The starting design is an antibody Fv that sits across a strand region and a neighbouring patch of helices and loops on the cell division protein ZapA.

Target: MSTQAVEIQVLGRILKVNCPTGQEDALREAAKDFDQRLQDLSERTKINNAEQLLMFTGLNICNELHQQRHEQQGNDSNLSNRINALAESLDKALQNQPKR

Starting design: VH: EVQLVQSGAEVKKPGSSVKVSCKASGYTFTDHFISWVRQAPGQGLEWMGVISALSGDTNYAQKFQGRVTITADESTSTAYMELSSLRSEDTAVYYCARASATNVFNLEYWGQGTLVTVSS VL: NFMLTQPHSVSESPGKTVTISCTRSSGSIGVLNVQWYQQRPGSAPTTVIYENDKRPSGVPDRFSGSIDSSSNSASLTISGLKTEDEADYYCQSGDSRTNVAVFGGGTKLTVL

This is the structural model for those sequences.
Amino acid sequence: MSTQAVEIQVLGRILKVNCPTGQEDALREAAKDFDQRLQDLSERTKINNAEQLLMFTGLNICNELHQQRHEQQGNDSNLSNRINALAESLDKALQNQPKR
Amino acid sequence: EVQLVQSGAEVKKPGSSVKVSCKASGYTFTDHFISWVRQAPGQGLEWMGVISALSGDTNYAQKFQGRVTITADESTSTAYMELSSLRSEDTAVYYCARASATNVFNLEYWGQGTLVTVSS
Amino acid sequence: NFMLTQPHSVSESPGKTVTISCTRSSGSIGVLNVQWYQQRPGSAPTTVIYENDKRPSGVPDRFSGSIDSSSNSASLTISGLKTEDEADYYCQSGDSRTNVAVFGGGTKLTVL
């Protein structure tokens, strides 16, 4: 698997990161998103320590991922439950049809 | 020794363009960003923009977006700043400055400055 | 996106201590690091403080930098003032959202 070195910035800090070829733009967009989240948190709080800002932003991102996974799992269960309920309702309606 | 040597003073007419050079020596040119900062007579420092000498990627202050072009030539270790559609309020000393290798906002070394005078 | 506000001028006698303030209008001061530059008349700026409180080699230890979270400001403190300290002083920081640098308006220090 080939990789490319990509130059990104986080809080003005310059990082050179090896990145699989073809994923360079995705990495740059991730770095921009991370910087934006850091700036947003900095504006909402008086955190002036970069390490703390990085840690809390990371926790917020992880929490968002967990919430997204919970929502996806709930939606899948609801769809299964609706399909089963529909099948049961149809089955009952067919059984109750008058015979003649 | 790290040096940033800029081109000489220029006198320009309104509406024209100026291109200031900044020749770097004493370090690996592509390891550092180069910023451009100007200072009008009797006024403070004003950041204009920056270039990565490695990638050529630039970022400009909103005030100069559309008028400023910053370039770098690795083969000559020289950065350039071109400002177009000049007005009298663009009269200033223009500085190039080398950022640290690890932080783009930390301007470690400065050129001597280039006076650009815009008058009719 | 943000402004750095400095007093226009400060003055103090030789041997005394002066503090120059730099207040950030939005976002926490110091996270993007604050630099301080000294500029004597007719000369290019030189760095006296970088990364909030660090001194470059050759800068006397009577120059110091600090951050005050409660007022969202940075300070340059010069103790034991000398006449050669008479200069303009600029604070500078960045905005990672737009990747731009911002200078304060500058402070003229007069040593009487």

Numbering is sequential along each chain. Binder residues are marked VH or VL, and unmarked residues belong to ZapA. In CDR-H3, VH Thr102 and Val104 form backbone hydrogen bonds with the target's Ile14 and Gly12, while VH Phe33 rests against Glu7 and Ile14. CDR-L1 covers Leu11 and reaches Ser42 and Asn48, and CDR-L3 meets the helix carrying Gln39.

Every structure and outcome here is computed, and none comes from an experiment. Each step edits the template, the best design so far, and is compared with it.

## Step 1: VH 55 and VL 30

What does VH S55Y + VL G30T do?

Prediction: The pair scores far below the template and is dropped. VH Ser55 originally grazes Glu7, and VL Gly30 grazes Asn48. The variant cannot be placed reliably, so its contacts are unknown. Both edits add bulk, and losing glycine restricts the backbone, but neither can be blamed alone.

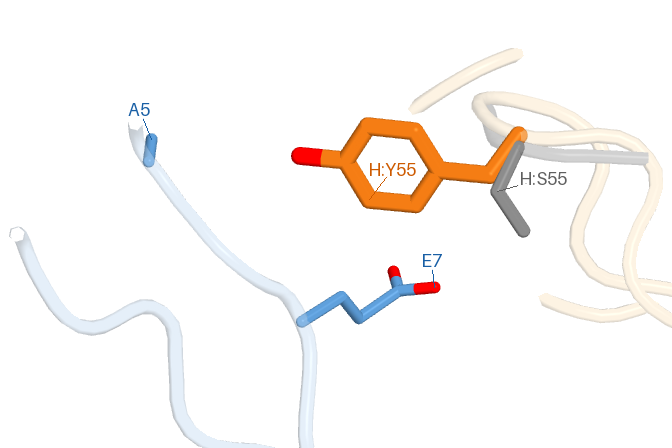
VH S55Y, overlaid on the template's pose near Ala5 and Glu7, with the old side chain gray, the new one orange and target residues blue. Each close-up shows one of several predicted models, with close polar atoms joined by dashes; a bond that most other predictions lack is treated as absent in the text.

## Step 2: VH 33

How does VH F33H fare in CDR-H1?

Prediction: It scores about level, and the template stays. Histidine keeps phenylalanine's packing against Glu7 and adds a hydrogen bond to it, but gives up Ile14. Elsewhere, VH Asp31 gains a salt bridge with Lys16, and the VL Val31 backbone bonds to Arg13. The polar gains may simply offset the lost hydrophobic contact.

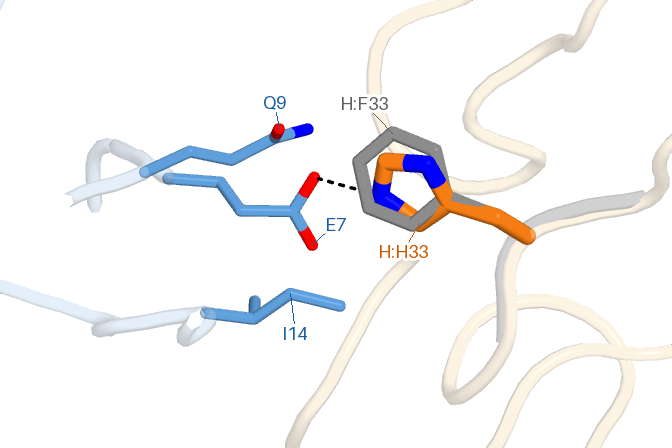
VH F33H beside Glu7, Gln9 and Ile14, with the template overlaid on the new pose.

## Step 3: VH 103 and VL 95

What follows from VH N103D + VL D95I?

Prediction: Expected binding is about unchanged, and the pair is not kept. VH 103 stays at the edge of Gly12 and Ile14, and VL 95 only brushes Gln39 in either form. The Lys16 and Arg13 links from step 2 appear again, while VL Ser96 trades packing on Asp35 for a hydrogen bond to the Leu11 backbone.

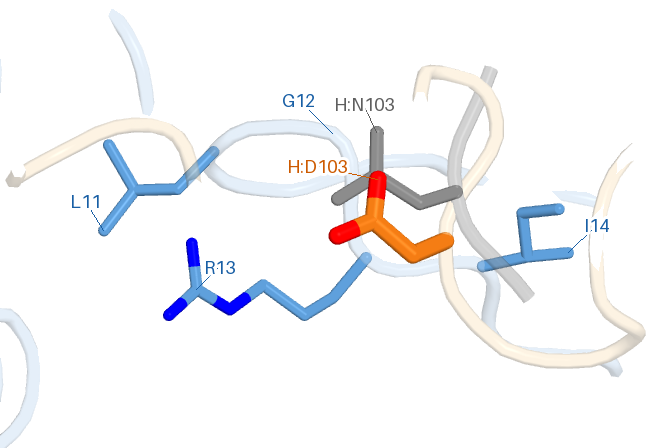
VH N103D near Leu11, Gly12, Arg13 and Ile14.

## Step 4: VL 97

Does VL R97S in CDR-L3 make a difference?

Prediction: It scores on a par with the template, which stands. Arginine lies against Gln39 and forms salt bridges with Asp40 and Glu43, whereas serine hardly reaches Gln36. The bridges seem to add little net benefit, perhaps because water competes for these charges.

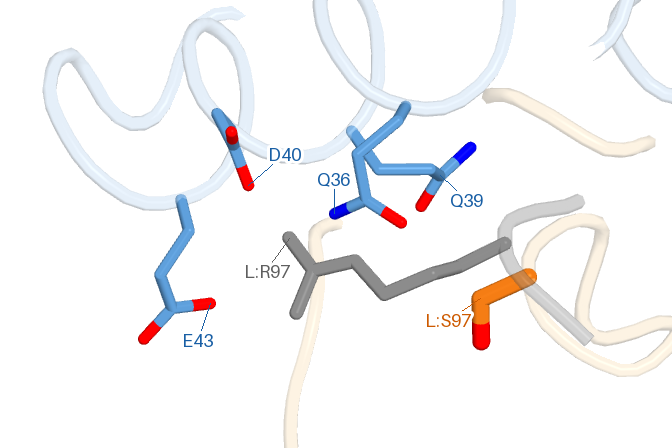
VL R97S with Gln36, Gln39, Asp40 and Glu43.

## Step 5: VL 97 again

And what about VL R97Y?

Prediction: This variant is expected to be a weaker binder, so arginine stays. No dependable pose shows what replaces its contacts. Since serine is tolerated, lost charge is an unlikely explanation by itself. A rigid ring may fit poorly against this helix.

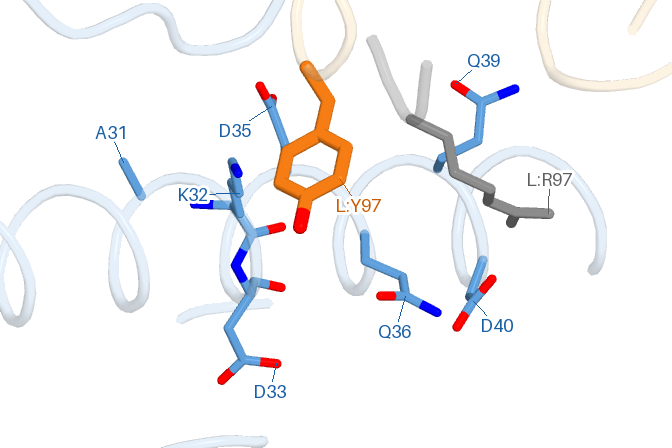
VL R97Y, overlaid on the template's pose near Asp35, Gln36, Gln39 and Asp40.

## Step 6: VH 101 and VL 28

Where does VH A101M + VL S28Y land?

Prediction: It scores below the template and is set aside. VH Ala101 only skims Ile14, but VL Ser28 hydrogen-bonds to Ser42 and to the backbones of Thr45 and Ile47. Tyrosine probably cannot reproduce that compact network. However, the variant's placement is uncertain, and methionine could also contribute.

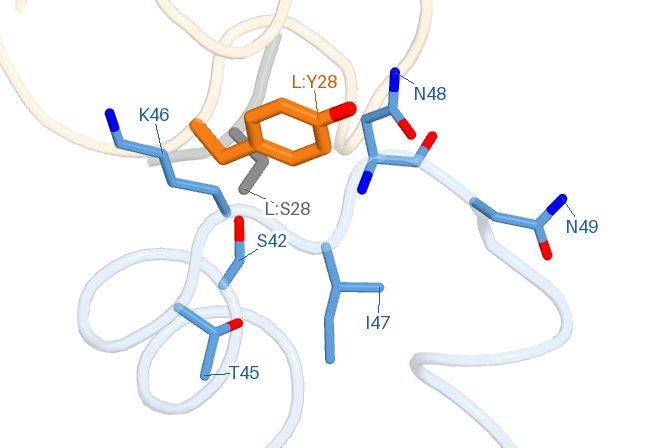
VL S28Y, overlaid on the template's pose near Ser42 and Thr45 through Asn49.

## Step 7: VH 33 and VL 97

What happens with VH F33T + VL R97T?

Prediction: A much weaker binder is expected, and the template holds. Short, branched threonines replace both the ring on Glu7 and Ile14 and the arginine on the helix. Disturbing both patches together may be costly, though there is no trustworthy pose to confirm it.

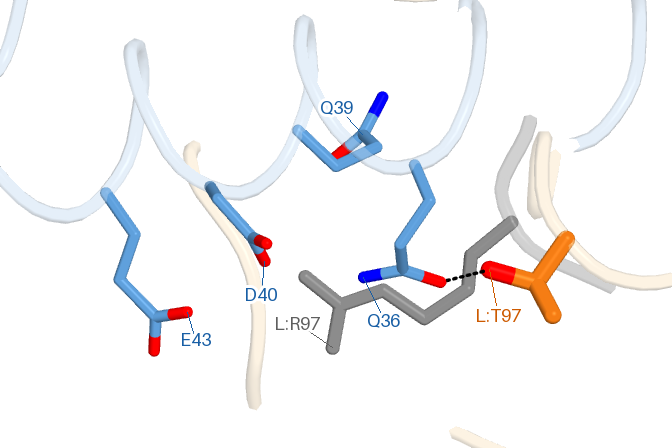
VL R97T beside Gln36, Gln39, Asp40 and Glu43.

## Step 8: VH 103

How does VH N103D do by itself?

Prediction: It scores above the template and replaces it. Like asparagine, aspartate makes only glancing contact with Gly12, Arg13 and Ile14. The VL Val31 backbone gains a hydrogen bond to Arg13, while VL Ser96 loses its packing on Asp35. A negative charge near Arg13 plausibly helps. The comparison with step 3 suggests that VL D95I cancels this benefit.

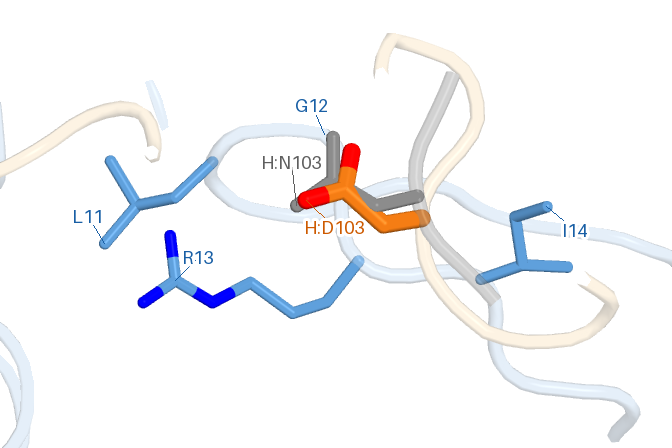
VH N103D alongside Leu11 through Ile14.

## Step 9: VL 29 and VL 97

What is the effect of VL I29Y + R97N?

Prediction: The variant scores far below the template and is discarded. VL Ile29 has little contact with Asn48, so its role may be to support CDR-L1, which tyrosine could distort. Asparagine also removes the charge facing Asp40 and Glu43. Without a reliable pose or separate edits, the cause stays open.

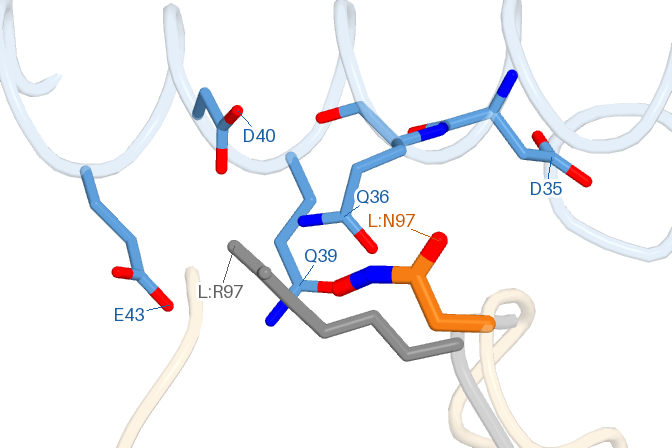
VL R97N near Asp35, Gln36, Gln39, Asp40 and Glu43.

## Step 10: VL 28

How does VL S28Q compare?

Prediction: It is expected to be a stronger binder and becomes the template. Serine's hydrogen bonds to Ser42 give way to glutamine lying along Ser42, Lys46 and Asn48. The VL Ile29 backbone now bonds to Asn48, and VL Ser96 settles against Leu11. A longer, flexible polar side chain seems to suit this junction of helix and loop.

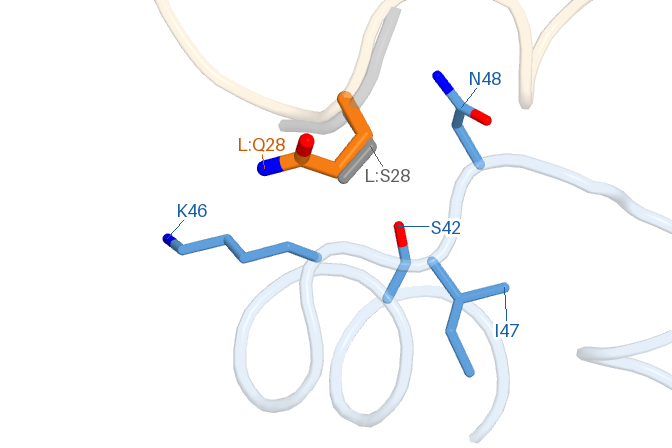
VL S28Q with Ser42, Lys46, Ile47 and Asn48.

## Step 11: VH 103 again

What does VH D103I bring?

Prediction: It scores below the template, so aspartate remains. Isoleucine presses against Arg13, which aspartate only brushes, but the bond from VL Val31 to Arg13 disappears. So does the packing of VH Phe105 on Gly12 and of VL Ser96 on Leu11. Closer contact apparently cannot make up for the lost charge and disturbed neighbours.

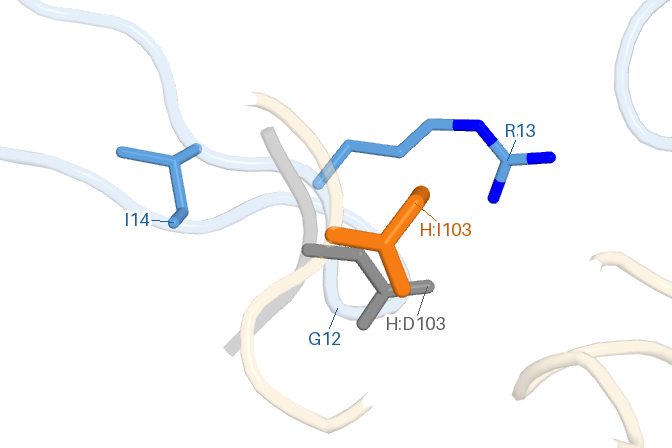
VH D103I beside Gly12, Arg13 and Ile14.

## Step 12: VH 33 and VL 97 again

How does VH F33N + VL R97H turn out?

Prediction: The result is expected to be a weaker binder, and neither edit is kept. Asparagine scarcely reaches Glu7 and Ile14, where phenylalanine packs. Histidine hydrogen-bonds to Gln36 in place of arginine's helix contacts, and VL Ser96 loses Leu11. Losing the VH ring is a plausible cost, but the pair does not isolate it.

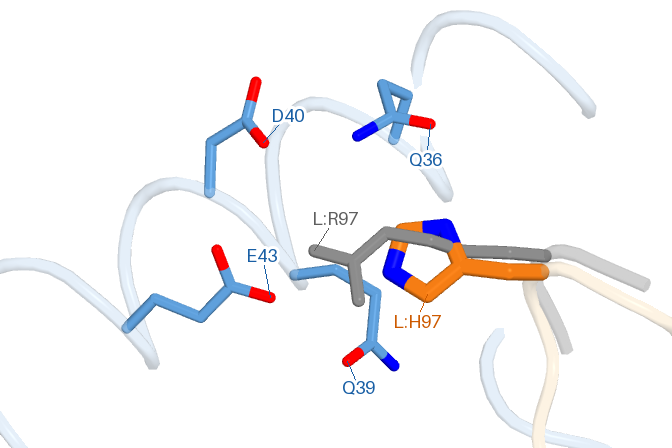
VL R97H near Gln36, Gln39, Asp40 and Glu43.

## Step 13: VL 32 and VL 99

What comes of VL L32V + N99K?

Prediction: This pair scores above the template, and both edits carry forward. The smaller valine preserves leucine's hydrophobic contact with Leu11. In CDR-L3, lysine lies against Gln9, which asparagine barely reaches. Its extra length may help, although either edit could account for the gain.

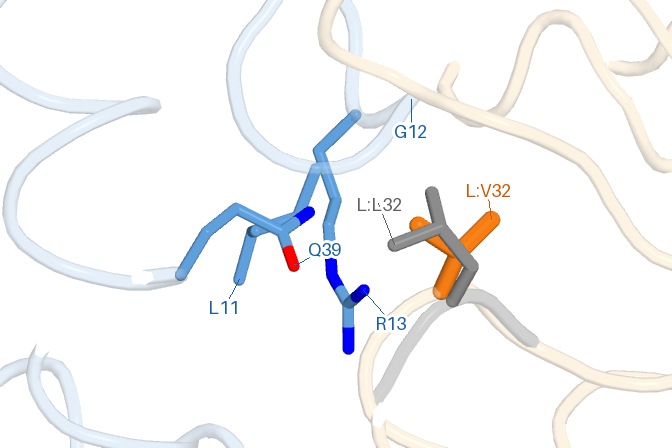
VL L32V with Leu11, Gly12, Arg13 and Gln39.

## Step 14: VH 105

Does VH F105Y shift the result?

Prediction: The two designs score about alike, and phenylalanine stays. Either ring rests on Gly12, whose lack of a side chain leaves its backbone accessible. The added hydroxyl brings no clear advantage, even with a new hydrogen bond from VL Asn33 to Arg13.

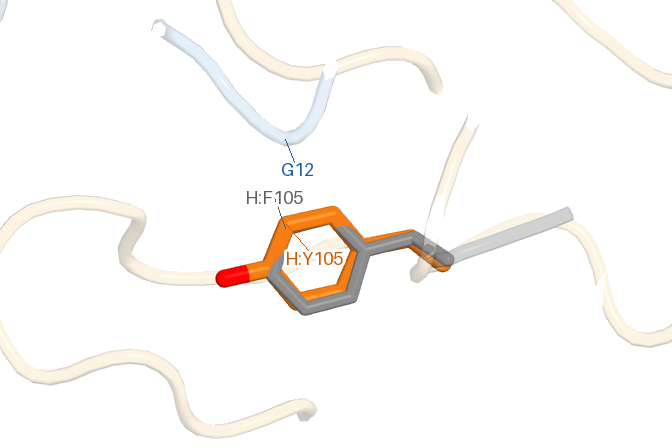
VH F105Y beside Gly12.

## Step 15: VH 100

What about VH S100G in CDR-H3?

Prediction: It is expected to bind about as well and is not adopted. Both residues are marginal to Ile14, so there seems to be little contact to lose.

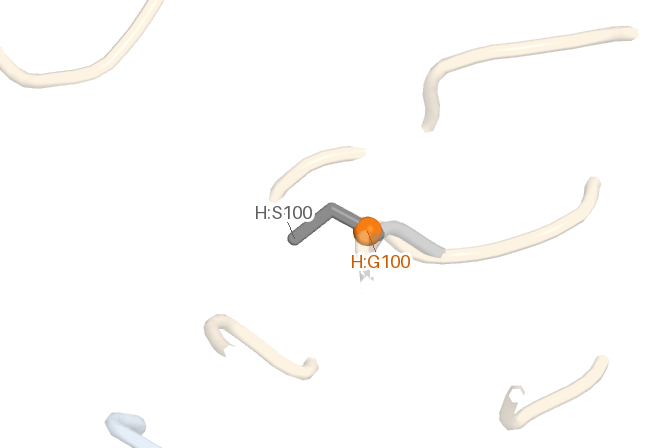
VH S100G, with no target residue close enough to draw.

## Step 16: VH 103 revisited

Where does VH D103Y stand?

Prediction: It scores below the template, which is retained. Tyrosine packs against Gly12 and Arg13 more fully than aspartate does, yet VL Val31 again loses its bond to Arg13. As with isoleucine, uncharged bulk appears less suitable here than a small acid.

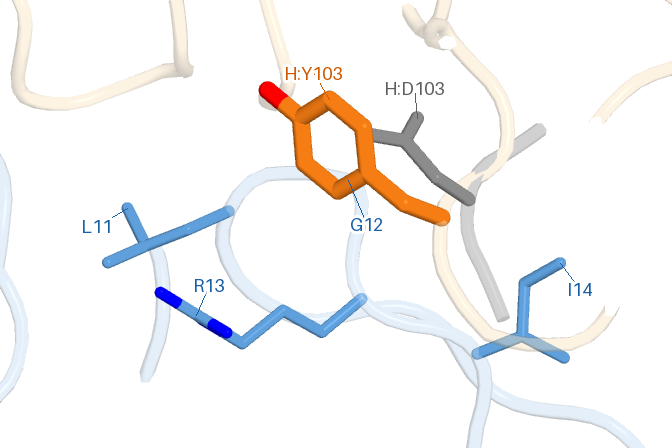
VH D103Y near Leu11, Gly12, Arg13 and Ile14.

## The best design

The top variant carries VH N103D + VL S28Q + VL L32V + VL N99K. It scores far above the start, and its interface is modelled with confidence.

Sequence: VH: EVQLVQSGAEVKKPGSSVKVSCKASGYTFTDHFISWVRQAPGQGLEWMGVISALSGDTNYAQKFQGRVTITADESTSTAYMELSSLRSEDTAVYYCARASATDVFNLEYWGQGTLVTVSS VL: NFMLTQPHSVSESPGKTVTISCTRSSGQIGVVNVQWYQQRPGSAPTTVIYENDKRPSGVPDRFSGSIDSSSNSASLTISGLKTEDEADYYCQSGDSRTKVAVFGGGTKLTVL

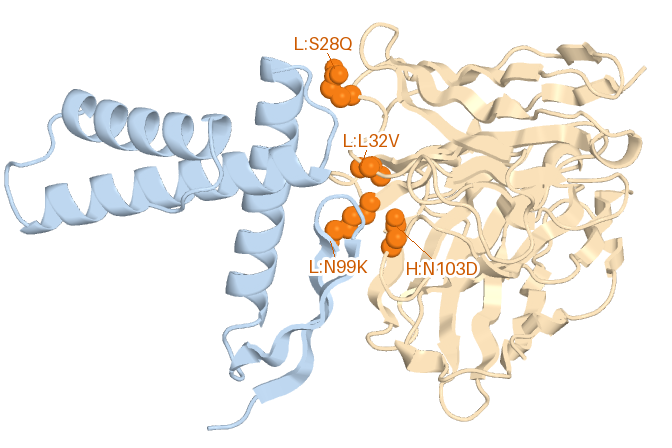
The final complex, with ZapA pale blue, the binder pale orange and side chains that differ from the start as orange spheres.

## What ZapA wants from a binder

The predictions favor backbone pairing of VH Thr102 and VH Val104 with Ile14 and Gly12, supported by rings at VH 33 (phenylalanine or histidine) and VH 105 (phenylalanine or tyrosine). Hydrophobic side chains at VL 31 and 32 cover Leu11. They also favor aspartate at VH 103 near Arg13, glutamine at VL 28 against Ser42 and Lys46, and, as a pair, VL Val32 with VL Lys99, the latter reaching Gln9. VL 97 accepts serine as readily as arginine.

They disfavor bulky uncharged residues at VH 103 and tyrosine at VL 97. Large rings at VL 28 or 29, VH Tyr55 with VL Thr30, and small polar residues at VH 33 also warrant caution, although that evidence comes only from paired edits.